# Side-chain swaps in a minibinder against a Paenibacillus minor capsid protein

The starting design is a 94-residue minibinder that lays two helices against a minor capsid protein from Paenibacillus, or possibly one domain of it. All structures and binding changes here are computed predictions, unconfirmed by measurement.

Target sequence: NGGGRIMALFMMAELTALLRTLVPGIEIVGNDFAAKNPDDCAYARINGGPPPKEWSSVSYPSIQIVVRAKKASDAEAKANAFFTTLHNKREFAVGTTRVIRSEAEQSAPFYLGVDENSRTMYSVNFTFTAV

Starting design: HEEEEEEKKEEAKEFYEYMLKKFKAVMENLVEKLKKADPDSPEAKYIKHDLENLYSEAKSFYDFMKEIAKEEGLEDLLDFEEFEEILEELKENQ

This is the structural model for those sequences.
């Protein structure tokens, strides 16, 4: 529950297209990993709820990026790449949506542990101010 | 008041039309990229994944707006038929 937050103004495909440009060299998909994805992969999620009765032009979507890799150092390196690229990034577009500012929700990527196939995972989270 | 209600309805219509155009543009870009990609490539799998997510997003938005339209009396203002065409095309490209 976002407490006055409205539906994100950009779609997952618009976000993943931007992320692929900003952090090349890893497959980036929307919402979750699938069996067909390679070991080294990242997913993005857009967290937000629909507005109940308001049509606002400004939104604050929360973006989660989870990086997975076979080597822990690769997972950490890519998570840091997302962090350094997006933290305090200003005045960019996600598709046709203008993002005034992206702010990381933490000081560094969060280590999430390993999955059942021993692939290391890190999470980085951002709040975008989108118009 | 009547002016406030009409302004809210116009805002809802503008938002809906904006989102409809955005869904359509994103879909058309993905479909065009898929046609150009090697069908067996990682790029093609990637684009198909994006189309699956776009369909899910579009369906959720459509269902949400259909419900709002009933609740707020917007059924005659919003062109759901055009959006249904987007949903059908997304289904065909999965």
């Amino acid at each position: 529950n976002g407490g006055g937050r409205i539906m994100a103004l950009f779609m997952m495909a618009e976000l993943t297209a931007l992320l692929r440009t900003l952090v090349p060299g890893i497959e980036i998909v929307g919402n979750d990993f699938a069996a067909k994805n390679p070991d080294d992969c990242a997913y993005a999620r857009i967290n937000g709820g629909p507005p109940p009765k308001e049509w606002s032009s400004v939104s604050y979507p929360s973006i989660q990026i989870v990086v997975r890799a076979k080597k822990a150092s690769d997972a950490e390196a890519k998570a840091n790449a997302f962090f350094t690229t997006l933290h305090n990034k200003r005045e960019f577009a996600v598709g046709t949506t203008r993002v005034i500012r992206s702010e990381a929700e933490q000081s560094a990527p969060f280590y999430l542990g390993v999955d059942e196939n021993s692939r290391t995972m890190y999470s980085v989270n951002f709040t975008f101010t989108a118009v | 008041h009547e002016e406030e209600e009409e302004e809210k309805k116009e805002e809802a219509k503008e938002f809906y039309e904006y989102m409809l155009k955005k869904f359509k543009a994103v879909m058309e870009n993905l479909v065009e990229k898929l046609k150009k990609a090697d069908p067996d490539s990682p790029e093609a799998k990637y684009i198909k994944h994006d189309l699956e997510n776009l369909y899910s997003e579009a369906k959720s938005f459509y269902d949400f707006m259909k419900e709002i339209a009933k609740e707020e009396g917007l059924e005659d203002l919003l062109d759901f038929e055009e959006f249904e065409e987007i949903l059908e095309e997304l289904k065909e490209n999965q």

Binder residues Phe23, Val26, Leu54 and Glu57 surround target Met11, while Phe15, Met65 and Ile68 gather around target Trp55. The binder's Lys22 forms a salt bridge with target Glu14, and its Asp50 with target Arg20. Below, residues belong to the binder unless labelled as the target's. Each trial modifies the current lead, initially the starting design.

## Trial 1: Phe15 to Tyr, Lys45 to Ala, Asp50 to Ile

With these swaps, predicted association is strongly disfavored relative to the current lead. The variant cannot be placed reliably, so its contacts are unknown. Isoleucine cannot reproduce Asp50's salt bridge to target Arg20, a plausible cost, though the other swaps may contribute.

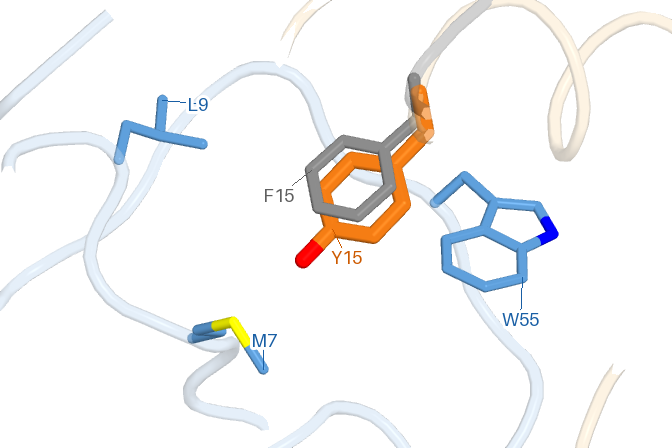
Phe15 to Tyr, overlaid on the earlier pose near target Met7, Leu9 and Trp55, with the old side chain gray, the new one orange and target residues blue. Only one of the repeated predictions is pictured each time, with dashes for its possible hydrogen bonds; the text counts only contacts that most of the models share.

## Trial 2: Phe23 to Leu, His49 to Gln, Leu54 to Gly

This variant shows greatly reduced predicted binding, again without a dependable pose. In the lead, Phe23 and Leu54 touch target Met11, and His49 meets target Val29. Glycine removes a hydrophobic side chain and tends to destabilize helices, which may explain part of the loss.

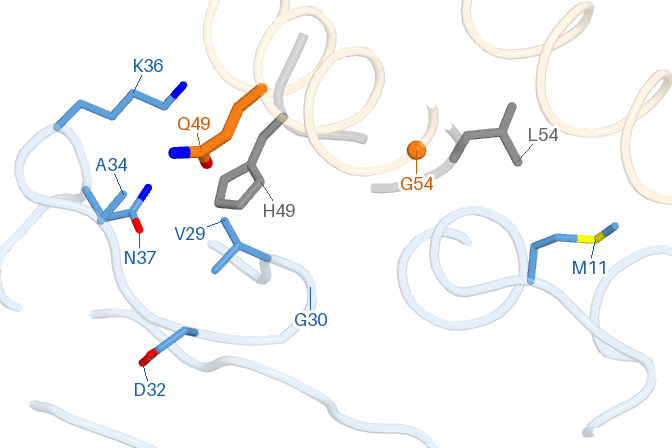
His49 to Gln and Leu54 to Gly, overlaid on the earlier pose near target Met11, Val29 and Gly30.

## Trial 3: Glu11 to Lys, Lys45 to Arg, His49 to Asn

Modelled engagement of the target intensifies greatly, and this variant becomes the current lead. Lys45 only grazes target Lys36, whereas Arg45 rests against it and forms a salt bridge with target Glu27. Asn49 keeps the contact with target Val29 and adds a hydrogen bond to the target's Gly30 backbone. These gains apparently outweigh position 11 leaving target Trp55.

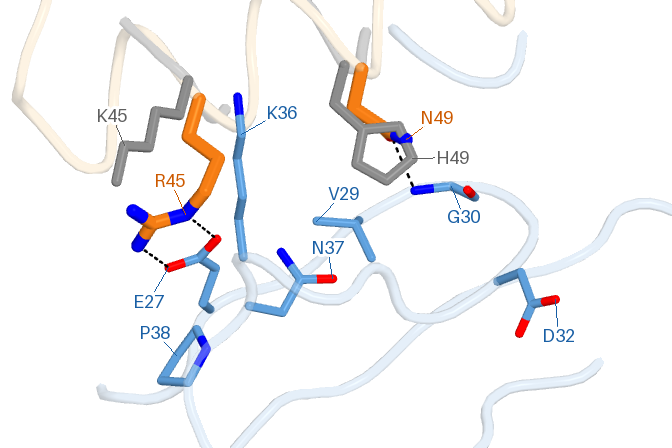
His49 to Asn and Lys45 to Arg beside target Glu27, Val29, Gly30 and Lys36.

## Trial 4: Tyr18 to Lys, Ile47 to Ala, Phe64 to Lys

Predicted association is favored over the current lead, and all three swaps carry forward. Position 18 gives up a hydrogen bond to target Thr96, position 47 stays off the interface, and Lys64 keeps target Ile6 but loses target Pro51. The contacts do not explain the gain.

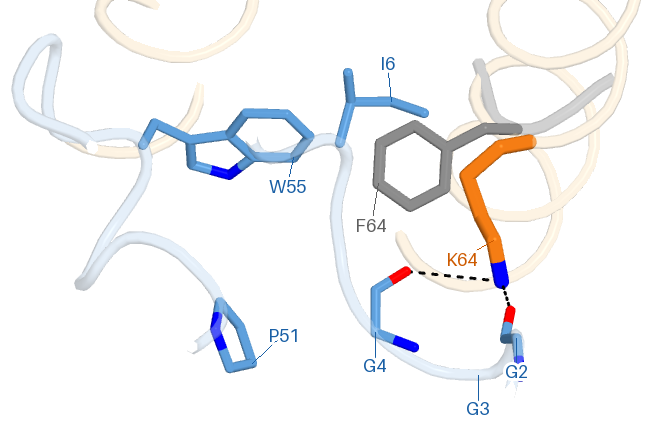
Phe64 to Lys near target Ile6, Pro51 and Trp55.

## Trial 5: Phe23 to Leu, Asn53 to Met

The variant shows sharply reduced computed binding. Leu23 still meets target Met11. Met53 lies against target Met12 and Gly30 but lacks asparagine's hydrogen bond to target Asn31, and Asn49's backbone bond also disappears. This patch may prefer a small polar side chain.

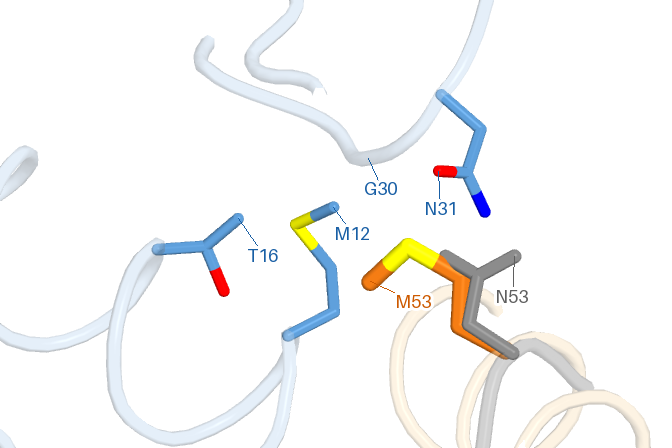
Asn53 to Met beside target Met12, Gly30 and Asn31.

## Trial 6: Lys11 to Arg, Leu74 to Phe

Predicted engagement persists essentially unchanged, so the lead stays. Arg11 turns a glancing contact with target Glu54 into a salt bridge and a backbone hydrogen bond, while Phe74 brushes target Trp55. New polar contacts need not pay, perhaps because they replace bonds to water.

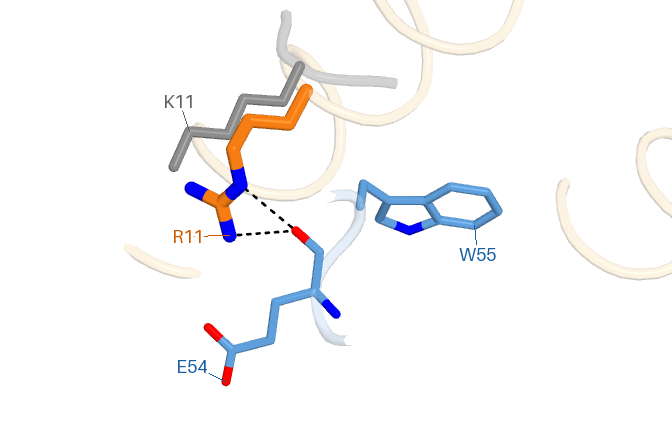
Lys11 to Arg beside target Glu54 and Trp55.

## Trial 7: Lys22 to Arg, Asn49 to Ser, Ile68 to Asp

For this binder, computed association is strongly disfavored. Arg22 gains contacts, including a salt bridge to target Glu14, but Ser49 loses the bond to target Gly30. Position 68 and Met65 both let go of target Trp55. A carboxylate in that hydrophobic cluster is a likely cost.

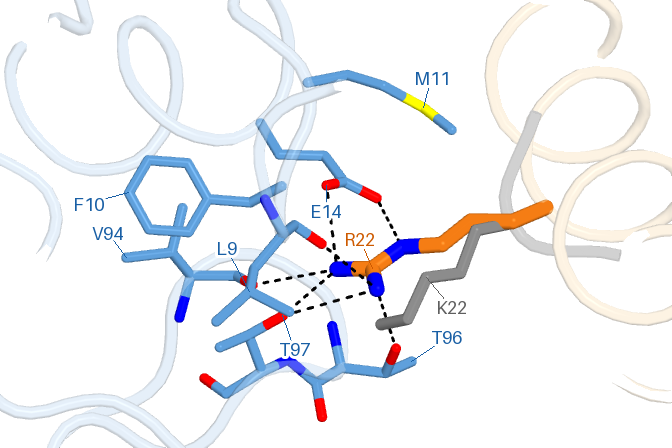
Lys22 to Arg among target Leu9, Met11, Glu14, Thr96 and Thr97.

## Trial 8: Phe23 to Leu, Arg45 to His, Glu72 to Ile

This variant shows reduced predicted binding. His45 offers target Glu27 a hydrogen bond in place of a salt bridge, probably a poorer match because histidine is mostly uncharged. Leu23 retains target Met11, and Ile72 only skims target Trp55.

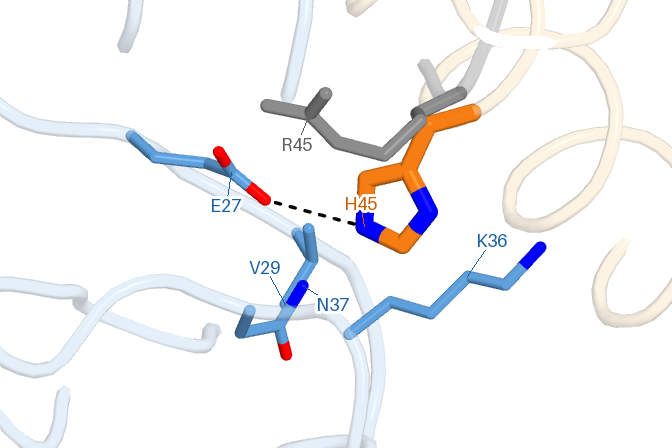
Arg45 to His near target Glu27 and Lys36.

## Trial 9: Phe15 to Gln, Ile68 to Val

Modelled engagement wanes. Both original side chains rest on target Trp55, whereas Gln15 meets target Ile6 and Val68 only grazes that isoleucine. Ala12 and Met65 lose the tryptophan too, suggesting that it needs substantial hydrophobic cover.

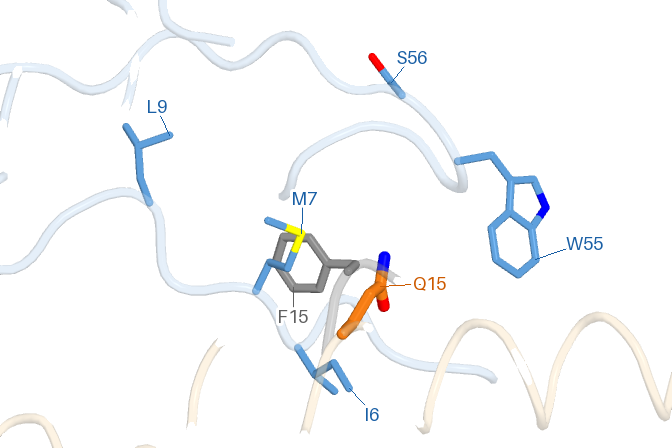
Phe15 to Gln near target Ile6, Leu9 and Trp55.

## Trial 10: Asn53 to Phe, Ser60 to Trp

Predicted association is heavily disfavored relative to the current lead. Phe53 touches target Asn31 but cannot hydrogen-bond to it, and Asn49 slips off target Val29. Trp60 newly reaches target Arg5 and Ile6. As in trial 5, a larger nonpolar residue at 53 may disrupt the polar patch.

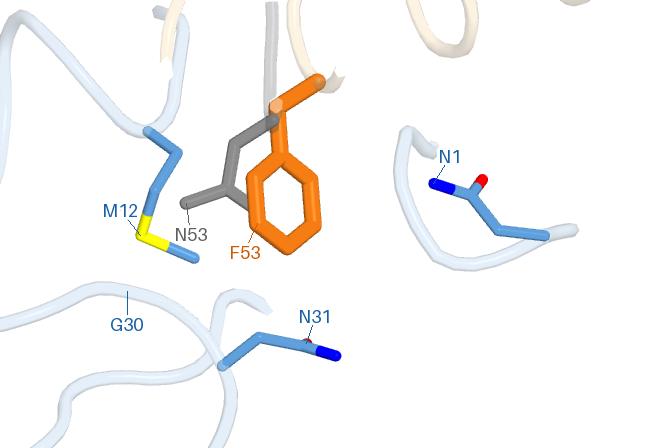
Asn53 to Phe beside target Met12, Gly30 and Asn31.

## Trial 11: Phe15 to Leu, Tyr46 to Ala, Asp50 to Ser

The variant shows much weaker computed binding. Leu15 falls short of target Trp55, and Ala46 keeps target Arg20 but loses target Glu27. Ser50 lacks aspartate's salt bridge to target Arg20 and its hydrogen bond to target Thr16. Every swap shrinks an interface side chain, so the blame cannot be divided.

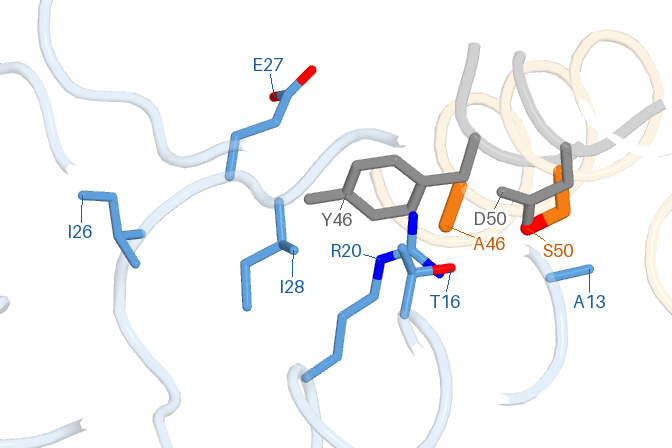
Asp50 to Ser and Tyr46 to Ala near target Thr16, Arg20 and Glu27.

## Trial 12: Val26 to Lys, Tyr46 to Trp

Predicted engagement wanes steeply. Trp46 keeps tyrosine's partners, target Arg20 and Glu27, while Lys26 adds target Met11 and Ala13 to valine's contact with target Glu14. The contacts give no clear cause, although partly burying a charge beside the methionine could be costly.

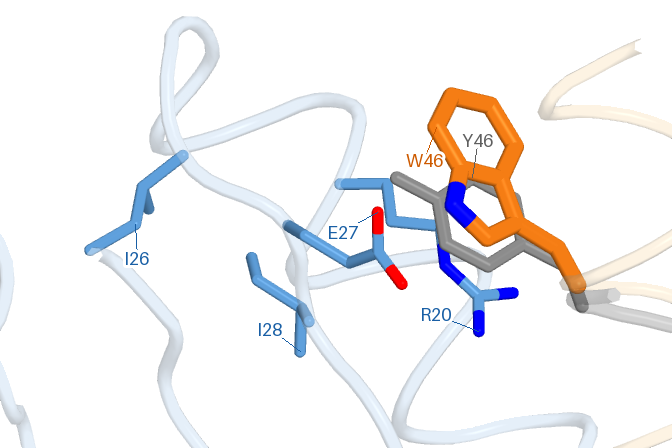
Tyr46 to Trp beside target Arg20, Glu27 and Ile28.

## Trial 13: Phe23 to Leu, Asn49 to Val

With this pair, modelled association is disfavored. Leu23 stays on target Met11, but Val49 loses both target Val29 and the bond to target Gly30. Valine is nonpolar and a mediocre helix former, though its effect cannot be separated from that of Leu23.

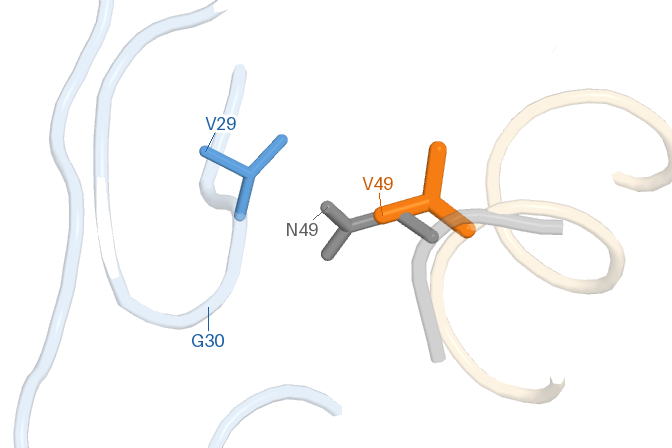
Asn49 to Val near target Val29 and Gly30.

## Trial 14: Asn49 to Glu, Met65 to Phe

This variant shows lower predicted binding. Phe65 touches target Trp55 as methionine does. Glu49 keeps target Val29 without bonding to target Gly30, and Asn53 leaves target Met12. A negative charge may suit this stretch of target backbone poorly.

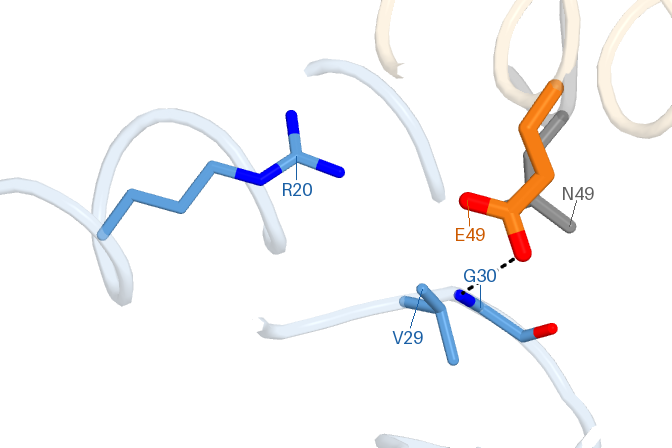
Asn49 to Glu near target Arg20, Val29 and Gly30.

## Trial 15: Lys8 to Glu, Lys64 to Met, Glu72 to Leu

Computed engagement holds about level, and the lead is retained. Met64 trades target Ile6 for target Arg5 and Met7, while Glu8 and Leu72 merely brush target Trp55. These peripheral positions appear tolerant.

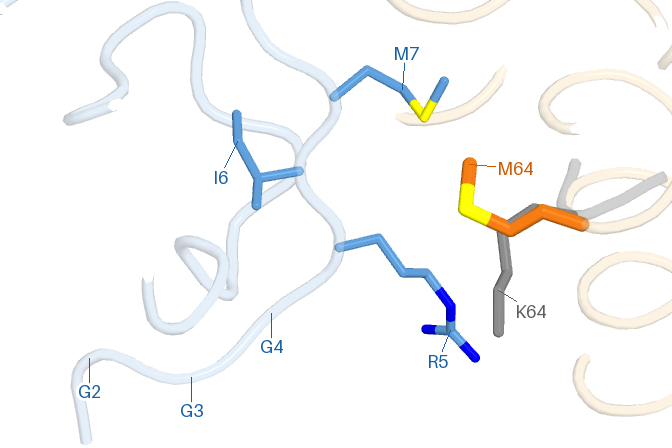
Lys64 to Met beside target Arg5, Ile6 and Met7.

## Trial 16: Tyr46 to Trp, Glu57 to Leu, Ile68 to Leu

Predicted association is strongly disfavored, and the binder shifts on the target. Trp46 stays by target Arg20 and Glu27, but Leu68 loses target Trp55. Leu57 still touches target Met11 yet cannot make glutamate's hydrogen bond to the target's Met12 backbone, which may help hold the helix in position.

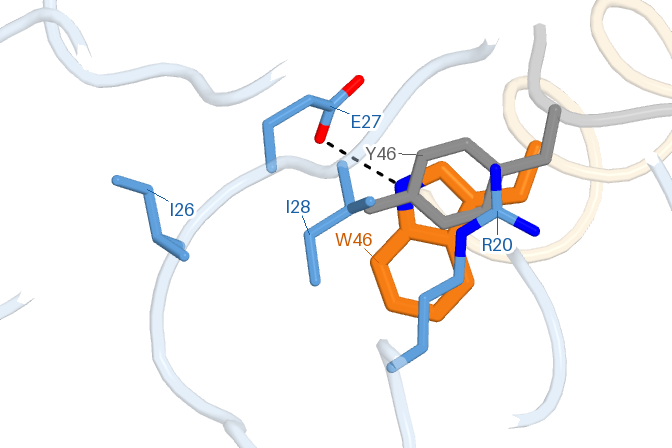
Tyr46 to Trp near target Arg20, Ile26 and Glu27.

## Trial 17: Phe23 to Ile, Pro42 to Leu

The variant shows improved predicted binding and becomes the current lead. Ile23 keeps target Met11, while nearby Met19 gains target Met7 and Lys22 settles against target Phe10 and Glu14. Unlike proline, Leu42 reaches target Glu27. A closer fit of the first helix, the added contact on the second, or both could be responsible.

Leu30 loses target Ala13 here, as it does in several unfavorable trials, so that contact seems dispensable.

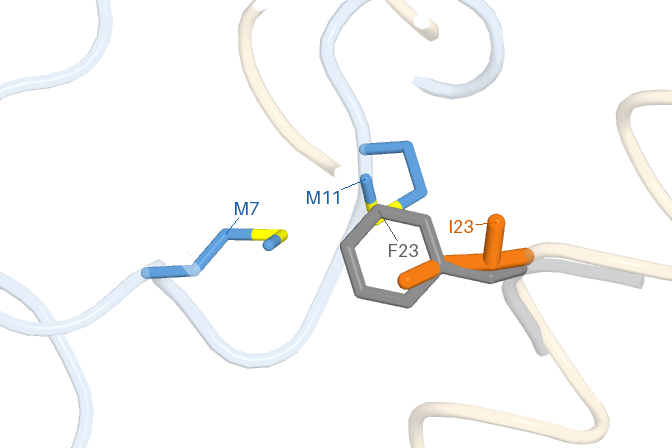
Phe23 to Ile beside target Met7 and Met11.

## Trial 18: Asn49 to Ser, Ile68 to Leu

Modelled association is on par with the current lead, which stays. Ser49 drops the bond to target Gly30, and Leu68 moves from target Trp55 to target Asn1. Neither original contact therefore seems essential in this design, which points toward the other swaps as the causes in trials 7 and 16.

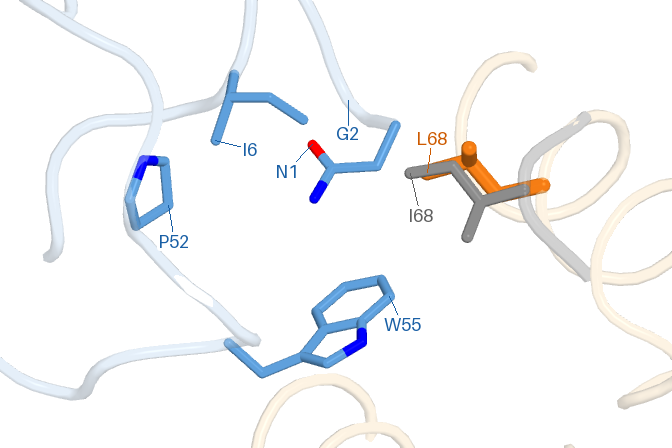
Ile68 to Leu near target Asn1, Ile6 and Trp55.

## Trial 19: Lys22 to Leu, Leu54 to Met, Phe61 to Tyr

This variant shows reduced computed binding. Leu22 keeps target Phe10 and Met11 but forfeits the salt bridge to target Glu14 and hydrogen bonds to target Thr96 and Thr97. Met54 only grazes target Met11, and Tyr61 loses phenylalanine's firm seat on target Ile6 and Met7. Lost polar bonds and looser packing may both contribute.

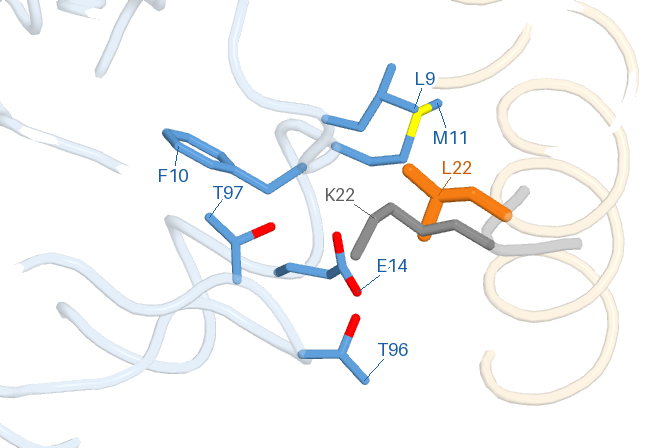
Lys22 to Leu among target Phe10, Met11, Glu14, Thr96 and Thr97.

## The resulting design

The best design comes from trial 17 and is predicted to bind far better than the start, with a confidently modelled interface. It carries Glu11 to Lys, Tyr18 to Lys, Phe23 to Ile, Pro42 to Leu, Lys45 to Arg, Ile47 to Ala, His49 to Asn and Phe64 to Lys.

Final sequence: HEEEEEEKKEKAKEFYEKMLKKIKAVMENLVEKLKKADPDSLEARYAKNDLENLYSEAKSFYDKMKEIAKEEGLEDLLDFEEFEEILEELKENQ

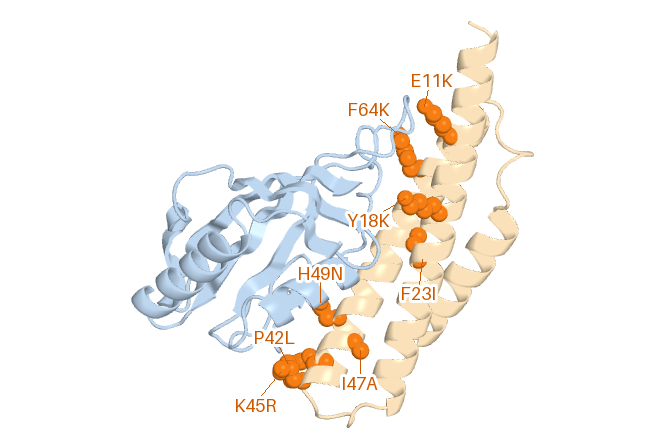
The final complex, with the target pale blue, the binder pale orange and side chains that differ from the start as orange spheres.

## What this target wants from a binder

Every trial combines swaps, so preferences at single positions are inferences.

The predictions favor hydrophobic cover at two sites. Ile23 and Leu54 meet target Met11, with Met19 and Phe61 on nearby target Met7. Ala12, Phe15, Met65 and Ile68 surround target Trp55. Phenylalanine fares best at 15, and 68 accepts isoleucine or leucine.

They also favor complementary charges, with Lys22 facing target Glu14, Arg45 facing target Glu27 and Asp50 facing target Arg20. Glu57 supplies a hydrogen bond to the target's Met12 backbone, and Asn53 bonds to target Gly30 and Asn31. Position 49 does best with a small, neutral polar residue such as asparagine or serine.

The predictions argue against bulky nonpolar residues at 53, removing the carboxylate at 50 or 57, glycine at 54, and introducing charge at 26, 49 or 68. Leucine at 23 and replacements for Tyr46 appear only in variants with weaker predicted binding. Extra contacts at the rim, such as those of Arg11, bring no predicted gain.